# Designing a minibinder for a putative GTP-binding protein from Alteracholeplasma palmae

Target sequence: MKKAALTQTALQEKFHDKILWDMPGLFQMGYLHQIMPYEKYKTILPEKVLRPTIYQLNATQAIIIDGLIAINYIKGEKQSFVFYFNQIIKYHKTNVLKVPILFDKKEIKFNHYADSYETKIFKLDKEIKYQVTFADMGILHLLGPATIEVVHAKNMHVTLMEAMFK

Starting binder: MLVIRVKSELLDGDEIKEEFPEEDMRIVDEESVPQLAQAARIRALTVQVGYGPVTAEIEHSPEEPDKAIAIYHLRSGEKLRATFIRISEN

Folding the sequences together gives this model.
Amino acid sequence: MKKAALTQTALQEKFHDKILWDMPGLFQMGYLHQIMPYEKYKTILPEKVLRPTIYQLNATQAIIIDGLIAINYIKGEKQSFVFYFNQIIKYHKTNVLKVPILFDKKEIKFNHYADSYETKIFKLDKEIKYQVTFADMGILHLLGPATIEVVHAKNMHVTLMEAMFK
Amino acid sequence: MLVIRVKSELLDGDEIKEEFPEEDMRIVDEESVPQLAQAARIRALTVQVGYGPVTAEIEHSPEEPDKAIAIYHLRSGEKLRATFIRISEN
């Protein structure tokens, strides 16, 4: 009964009622609209049925996603990394050692670059499909056992979980 | 490991057309455990894989901190109602 406007998120939801009609997703901590201008935010949200983009990677290889994320494959067998992101997202396959240089010099014409980055290391110990979810931006599926290092825009919420679909 | 259990129903207006089996969101990295609203947004991405663009209305109450309900508005005009419940596991 005395729930303040239904939820702990009521205030945030009020502020984006008009934004909701144009852009799916809600304003939450760690989501992309918190870390970039609205104009850029709306260009990377999924607008269509998400189709997979597949890269075959060996350990020591990396995929950079639109200057916001790098997936560094640290340890594991050669496998397919399956990405479900908006079709306008640009991917760049490279060697892990080049990733810091590419982010520092911004030589690739991505749609976005973050001001700063955070790094997480995920050890995928089981022989199952894992899912890494990047805010409201997209999904990565890969198989364990493996170790990946995820470089991502500061304050982006990154969740490691078991895959929700095949 | 944290589990968020999701029960989903397909609605046409106020009528339940289909009930889906429960599914579990099994969070592996405990340092990045999503709040229920974040879990609903993660679910929205997975719904978009199957159904295309969605918008979500998320409802939860401080009186039921381990429960949230999301309504995903599908392009068909139907709604997918998902109930999220946090489950603790050792």

Every structure and binding effect described here is a model prediction, not an experimental finding.

## Glu23 to Ile, Ala37 to Leu, Arg41 to Ile

Q: In which direction do these replacements in the binder push binding?

A: Sharply downward, by prediction. This candidate has no reliable pose, so its contacts cannot be read. In the starting design, helix residue Arg41 forms a salt bridge with target Asp136, which isoleucine cannot do. That may matter more than the other changes, since strand residue Glu23 only grazes target Met164 and helix residue Ala37 has no lasting contact. The starting design remains the baseline.

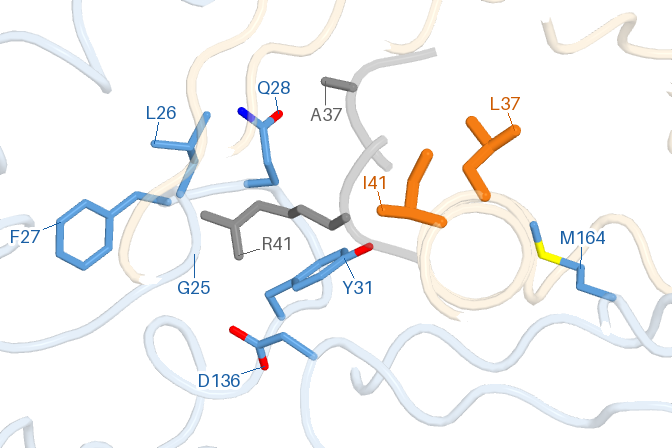
Arg41 to Ile and Ala37 to Leu, overlaid on the earlier pose, with old side chains gray, new ones orange and target residues, including Tyr31 and Asp136, blue. Here and below, any dashes link polar atoms that lie close in one sampled model; the description keeps to bonds found in a majority of the models.

## Gly50 to Lys, Glu57 to Ser, Glu59 to Asp

Q: Should I prioritize this candidate when choosing which binders to make?

A: Yes; predicted binding rises. Lys50 in the helix and Asp59 in the fourth strand stay clear of the target, like their predecessors, while Ser57 newly brushes target Trp21. The pose shifts, but the contacts do not explain the gain. All three replacements enter the baseline.

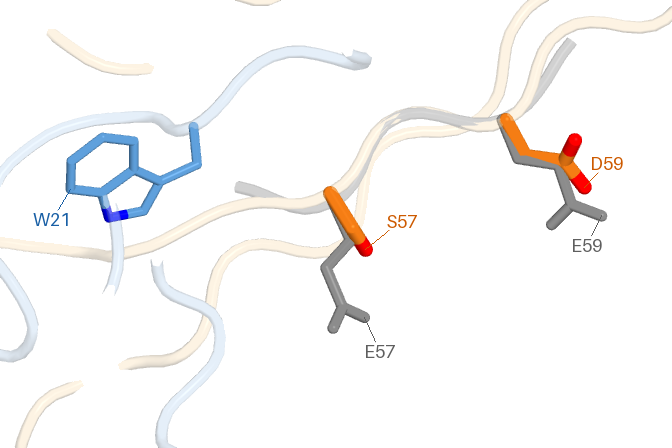
Glu59 to Asp and Glu57 to Ser with target Trp21, the old binder overlaid on the new pose.

## Ile42 to His, Thr55 to Val, Ala56 to Leu

Q: What consequence do these replacements have for binding?

A: Modelled binding becomes much weaker. Helix residue Ile42 lies against target Thr133 and Thr159. Histidine keeps Thr133 and hydrogen-bonds to target His157, but gives up Thr159, so isoleucine's branched, nonpolar shape may fit better. In the fourth strand, Val55 makes no lasting contact and Leu56 only skims the target.

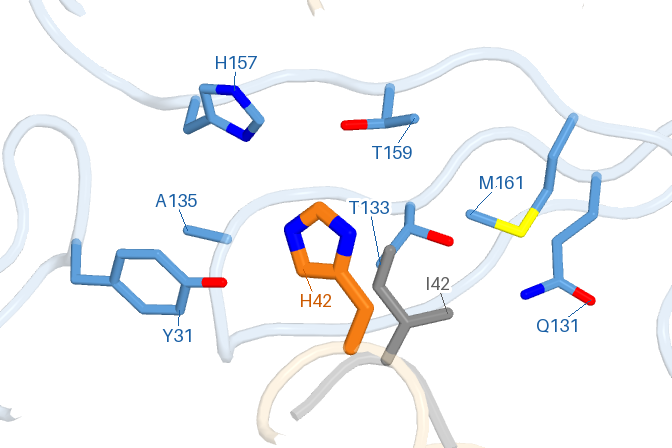
Ile42 to His among target Thr133, His157 and Thr159.

## Arg43 to Asp, Gln48 to Leu, Ala56 to Gly

Q: Tell me if this combination compromises binding.

A: Yes, severely, according to the prediction. On the helix, Leu48 adds target Pro46 to the Leu50 contact glutamine makes, while Asp43 loses arginine's faint touch on target Met164. Binder Ile27 and Thr46 also part from target Met161 and Met164, respectively. Glycine's flexibility could loosen the fourth strand, though no single replacement can be blamed.

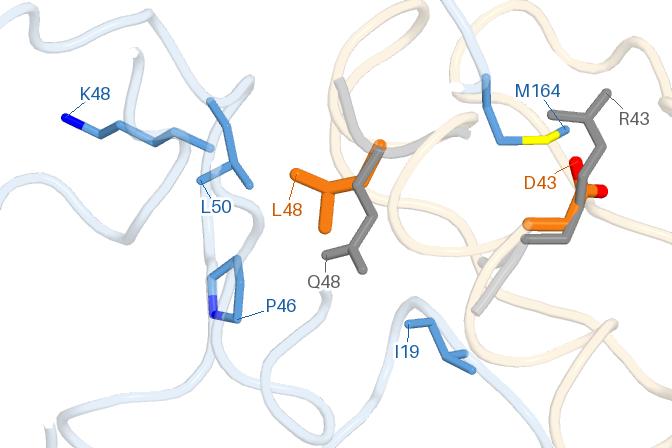
Gln48 to Leu and Arg43 to Asp with target Pro46, Leu50 and Met164.

## Ile27 to Met, Arg41 to Leu, Thr46 to Glu

Q: How would you describe the impact of these replacements on binding?

A: Strongly negative, the model suggests. Ile27, in the third strand, sits snugly against target Thr159 and Met161, whereas flexible methionine merely brushes them. Leu41 still touches target Tyr31 but lacks the hydrogen bond arginine makes to it in this baseline. Glu46, on the helix, gains a hydrogen bond to target Gln131, apparently too little to compensate.

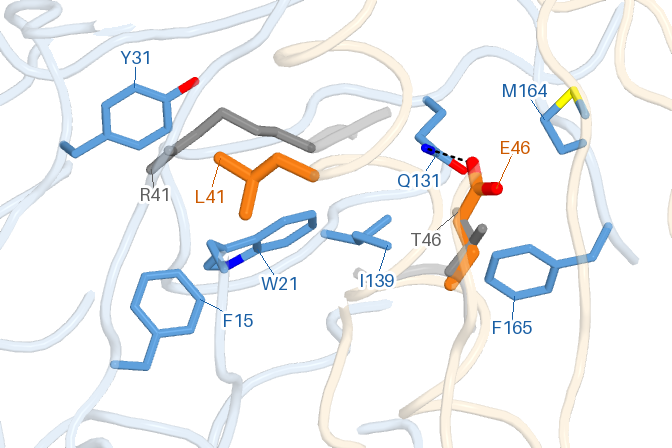
Arg41 to Leu and Thr46 to Glu with target Tyr31, Gln131 and Met164.

## Ile42 to Leu, Val49 to His, Gly52 to Trp

Q: Would this trio tighten or loosen the grip on the target?

A: Loosen it greatly, as computed. Leu42 keeps isoleucine's partners, but polar His49 leaves the hydrophobic patch of target Leu50, Tyr84 and Phe165 that valine occupies from the helix. In the following loop, Trp52 settles against target Glu47 and Lys48 while binder Pro53 loses both. Vacating the patch is a plausible cost.

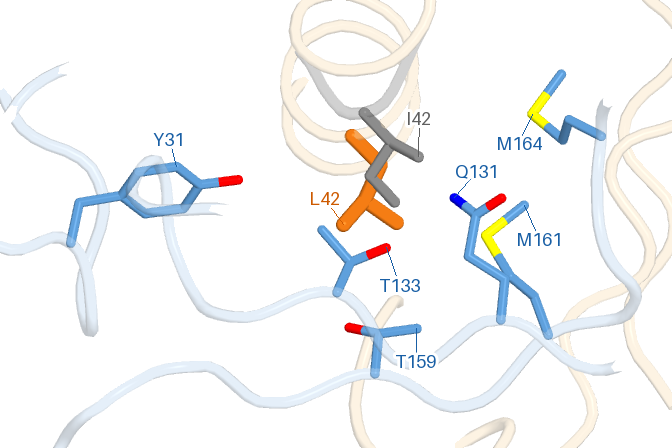
Ile42 to Leu beside target Thr133 and Thr159.

## Val49 to Tyr, Val54 to Ile, Thr55 to Val

Q: Which way do these replacements move binding?

A: Far downward, in the model. Tyr49 retains target Tyr84 and Phe165 but loses Leu50, hinting that a ring fits this patch poorly. Loop residue Ile54 and strand residue Val55 newly approach target Leu20, without rescuing the candidate.

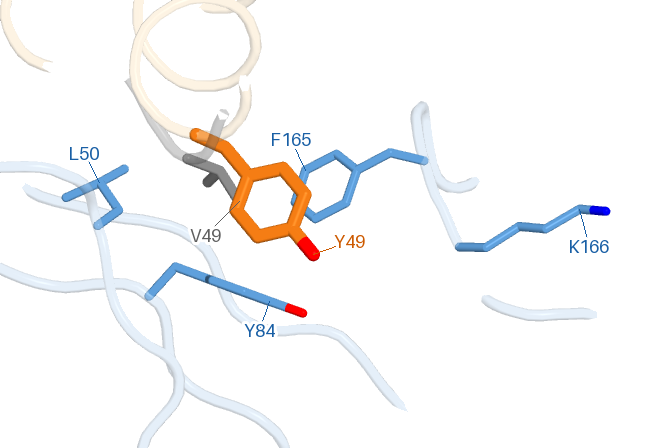
Val49 to Tyr with target Leu50, Tyr84 and Phe165.

## Arg26 to Lys, Arg41 to Glu, Ala44 to Met

Q: Does this candidate deserve priority for making?

A: No; expected binding falls steeply. Lys26 preserves the third strand's backbone hydrogen bond with target Glu162, and helix position 44 still has no partner. Glu41 leaves target Tyr31 for Gly25 and Gln28. Losing arginine's reach and positive charge near acidic target Asp136 is a reasonable suspect.

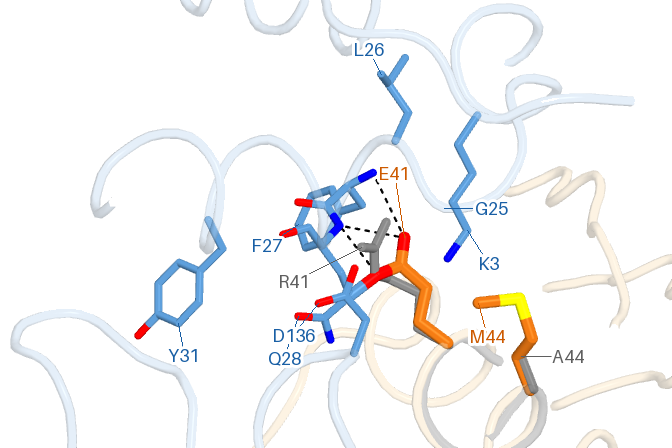
Arg41 to Glu and Ala44 to Met with target Gly25, Gln28 and Tyr31.

## Asp29 to Thr, Leu45 to Ile, Pro53 to Val

Q: What do these replacements mean for binding?

A: Predicted binding becomes weaker. Thr29, in the loop after the third strand, keeps aspartate's hydrogen bonds to target Leu160 but trades Thr159 for Phe122. Helix residue Ile45 retains leucine's partners, target Asp136, Gly138 and Ile139. The clearest loss is proline's contact with target Glu47 and Lys48; its rigid ring may hold the loop against them.

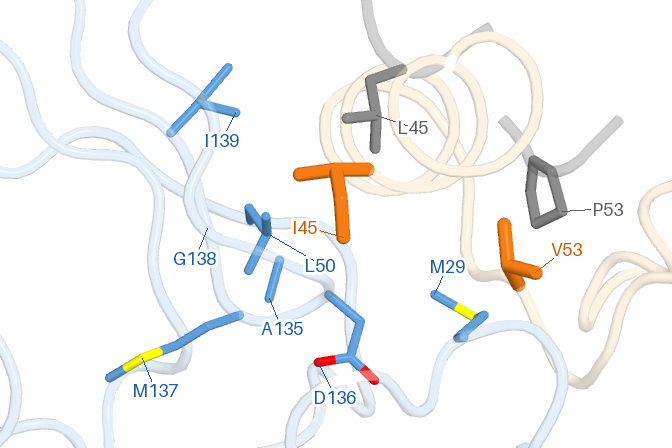
Leu45 to Ile and Pro53 to Val, with target Asp136, Gly138 and Ile139.

## Leu45 to Ile, Thr46 to Ser, Gly52 to Glu

Q: Tell me whether binding suffers here.

A: Yes, it is predicted to suffer badly. Ile45 loses target Asp136, while Ser46 keeps threonine's partners, target Met164 and Phe165. Glu52 leans on the target's Val49, but binder Pro53 again leaves Glu47 and Lys48, and the binder's own Val49 loses target Leu50. A side chain at 52 may unsettle this end of the helix.

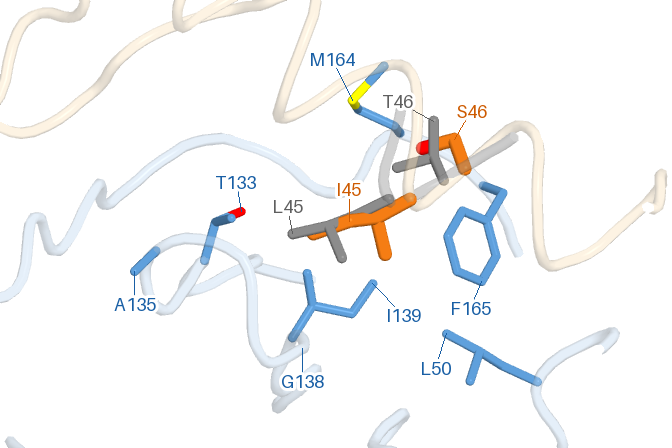
Leu45 to Ile and Thr46 to Ser with target Ile139, Met164 and Phe165.

## Ser32 to Leu, Ala37 to Ile, Gly52 to Leu

Q: How would you describe this combination's effect?

A: Very negative, most likely, going by the model. Loop residue Ser32 hydrogen-bonds to target His157 and Thr159; leucine, lacking a hydroxyl, disengages entirely. Ile37 loses alanine's contact with target Leu26. Leu52 reaches target Glu47 and Lys48, but binder Val49 and Pro53 lose partners, again suggesting that this loop prefers glycine.

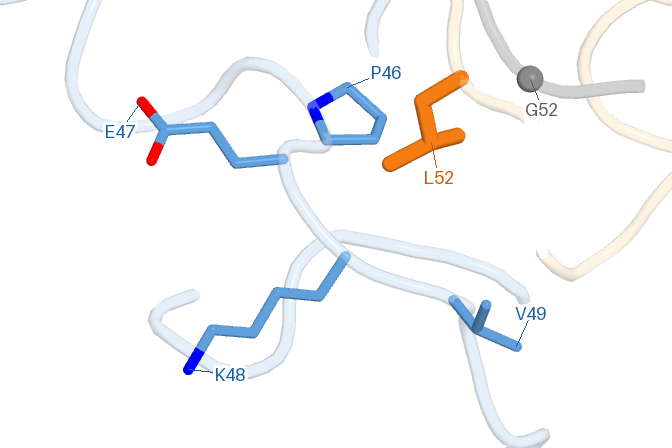
Gly52 to Leu beside target Glu47 and Lys48.

## Gln35 to Asn, Val47 to Ile, Val49 to Leu

Q: Would these replacements tighten or loosen the grip?

A: Tighten it, the model predicts. Leu49 keeps target Leu50, Tyr84 and Phe165, and its longer aliphatic chain may fill that patch better than valine, without the ring of histidine or tyrosine. Loop residue Asn35 and helix residue Ile47 have no lasting contacts. Binder Met1 and Arg43 now rest against target Glu162 and Met164, respectively. Credit cannot be separated, and all three replacements join the baseline.

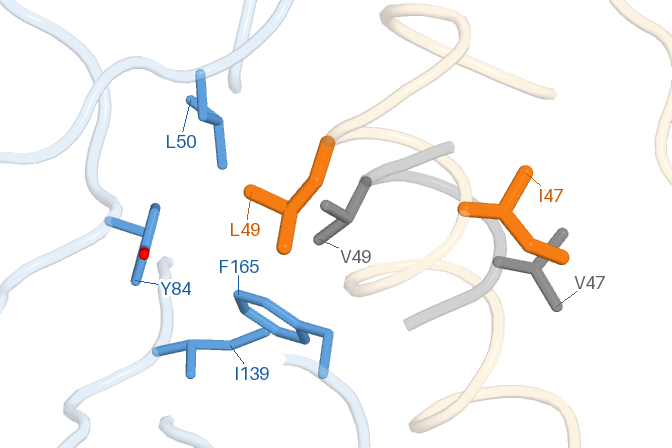
Val49 to Leu and Val47 to Ile with target Leu50, Tyr84 and Phe165.

## Glu23 to Val, Val54 to Glu, His60 to Leu

Q: In which direction does this set push binding?

A: Downward, as modelled. Val23 loses glutamate's light touch on target Met164, Glu54 finds no partner, and loop residue Leu60 newly meets target Phe15. Binder Met1 leaves target Glu162. These peripheral changes offer no clear explanation.

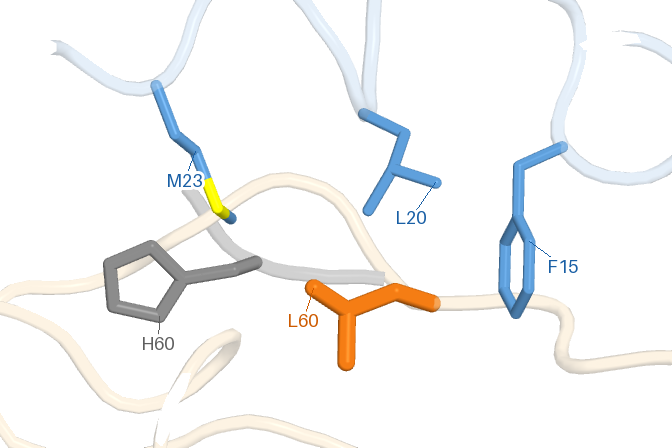
His60 to Leu near target Phe15, the old binder overlaid on the new pose.

## Asp29 to Ile, Val54 to Trp, Ala56 to Asn

Q: Should this candidate be a priority?

A: No; computed binding drops sharply. In this baseline, Asp29 forms a salt bridge with target Lys120. Isoleucine keeps the backbone pairing with target Leu160 but loses that bridge and the other hydrogen bond to Leu160. Binder Glu31 takes over Lys120, yet Ser32 loses its hydrogen bonds, so aspartate may organize this loop. Trp54 and Asn56 add little contact.

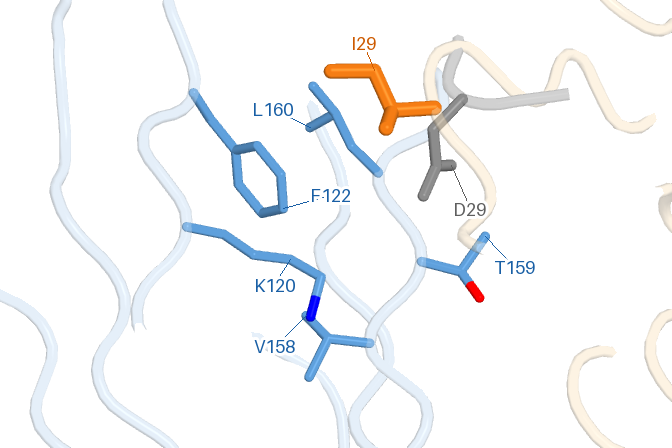
Asp29 to Ile with target Lys120, Phe122 and Leu160.

## Arg26 to Pro, Val28 to Gln, Leu45 to Ile

Q: What consequence does this combination have for binding?

A: Binding is predicted to become far weaker, and no trustworthy pose emerges. Proline has no backbone NH, so it may disrupt the pairing of position 26 with target Glu162. Glutamine puts a polar group where loop residue Val28 nestles against target Tyr130, Leu160 and Met161. Ile45's share is unknown.

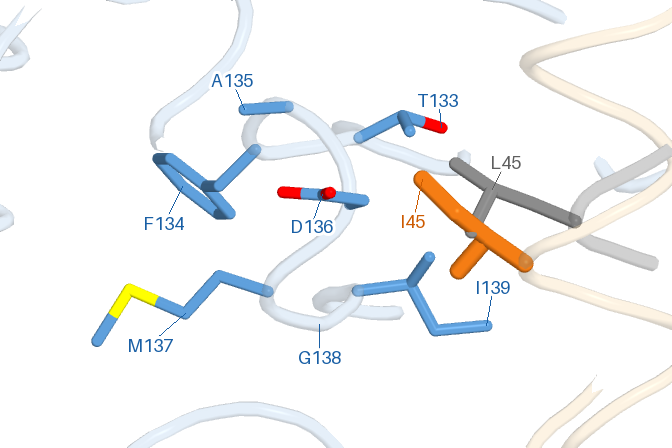
Leu45 to Ile with target Thr133, Asp136 and Ile139.

## Arg41 to Leu, Pro53 to Ser, Thr55 to Tyr

Q: Tell me if these replacements compromise binding.

A: Yes, heavily, by prediction. Leu41 keeps target Tyr31 but exchanges Phe15 and Gln28 for Leu26 and Asp136. Ser53 loses target Glu47 and Lys48, as valine does, and Tyr55 loses threonine's contact with target Asp17. Any of these could contribute.

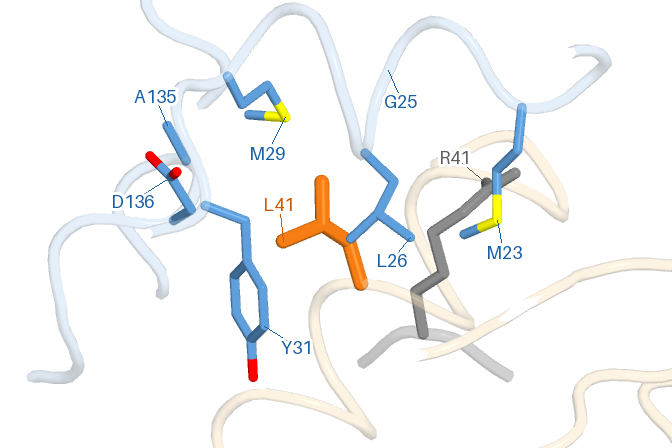
Arg41 to Leu with target Leu26, Tyr31 and Asp136.

## Asp29 to Asn, Asn35 to Leu, Leu45 to Tyr

Q: How would you rate the impact on binding?

A: Markedly negative, the prediction indicates. Neutral Asn29 retains hydrogen bonds to target Leu160 but forfeits the Lys120 salt bridge, and Leu35 stays unengaged. Tyr45 reaches further, hydrogen-bonding to the backbone of target Met137, but loses Thr133, while binder Val28 leaves target Tyr130. The larger ring may displace the binder.

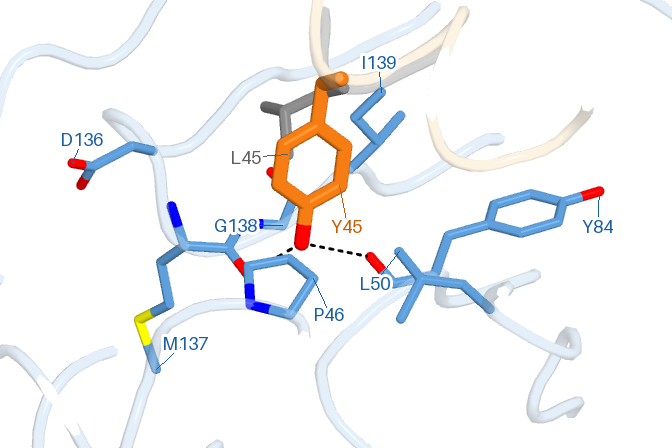
Leu45 to Tyr with target Pro46, Leu50 and Met137.

## Val28 to Ala, Val33 to Met, Asp59 to Asn

Q: Would these replacements firm up or loosen the grip?

A: Loosen it, in the calculation. Ala28 keeps the backbone hydrogen bond with target Leu160 but no longer reaches Tyr130 or Met161, and neighboring Asp29 loses target Thr159. Loop residue Met33 and strand residue Asn59 only skim the target, so reduced nonpolar packing at 28 is the likeliest cause.

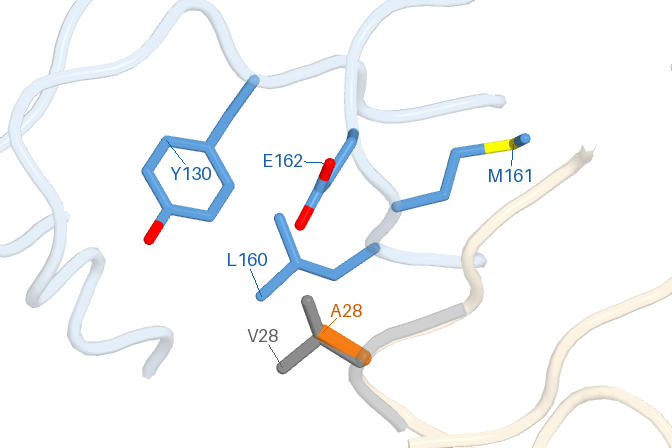
Val28 to Ala with target Tyr130, Leu160 and Met161.

## What this target wants from a binder

The best design carries Gln35 to Asn, Val47 to Ile, Val49 to Leu, Gly50 to Lys, Glu57 to Ser and Glu59 to Asp. Its modelled interface is confident, and it is predicted to bind far better than the start.

Final binder: MLVIRVKSELLDGDEIKEEFPEEDMRIVDEESVPNLAQAARIRALTIQLKYGPVTASIDHSPEEPDKAIAIYHLRSGEKLRATFIRISEN

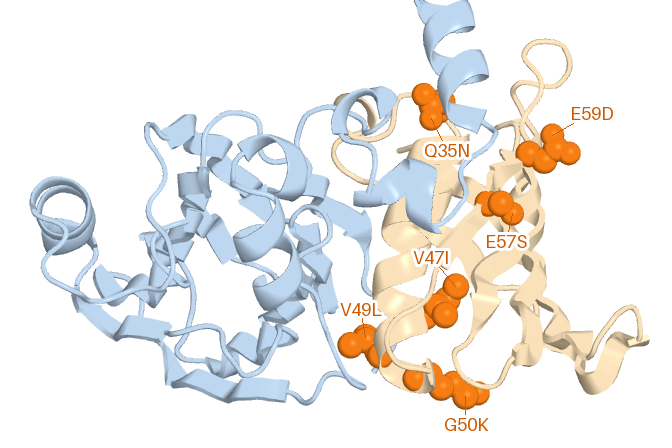
The final complex, with the target pale blue, the binder pale orange and side chains that differ from the start as orange spheres.

Because every candidate combines replacements, preferences at single positions remain inferences. Along the target's strand from Thr159 to Glu162, the predictions favor backbone pairing through binder positions 26, 28 and 29, with branched nonpolar side chains at Ile27 and Val28. They also favor negatively charged Asp29 facing target Lys120 and small, hydrogen-bonding Ser32 beside target Thr159.

On the binder's helix, they favor long, positive Arg41 near target Tyr31, Ile42 and Leu45 against target Thr133, Thr46 against target Met164, and aliphatic Leu49 in the target's Leu50, Tyr84 and Phe165 patch. Gly52 and Pro53 appear to suit the loop that follows.

The predictions argue against proline in the pairing strand, removing the charge at 29 or 41, rings at 42, 45 or 49, and any added bulk at 52. New contacts often come with the loss of established ones, so the existing fit is worth protecting first.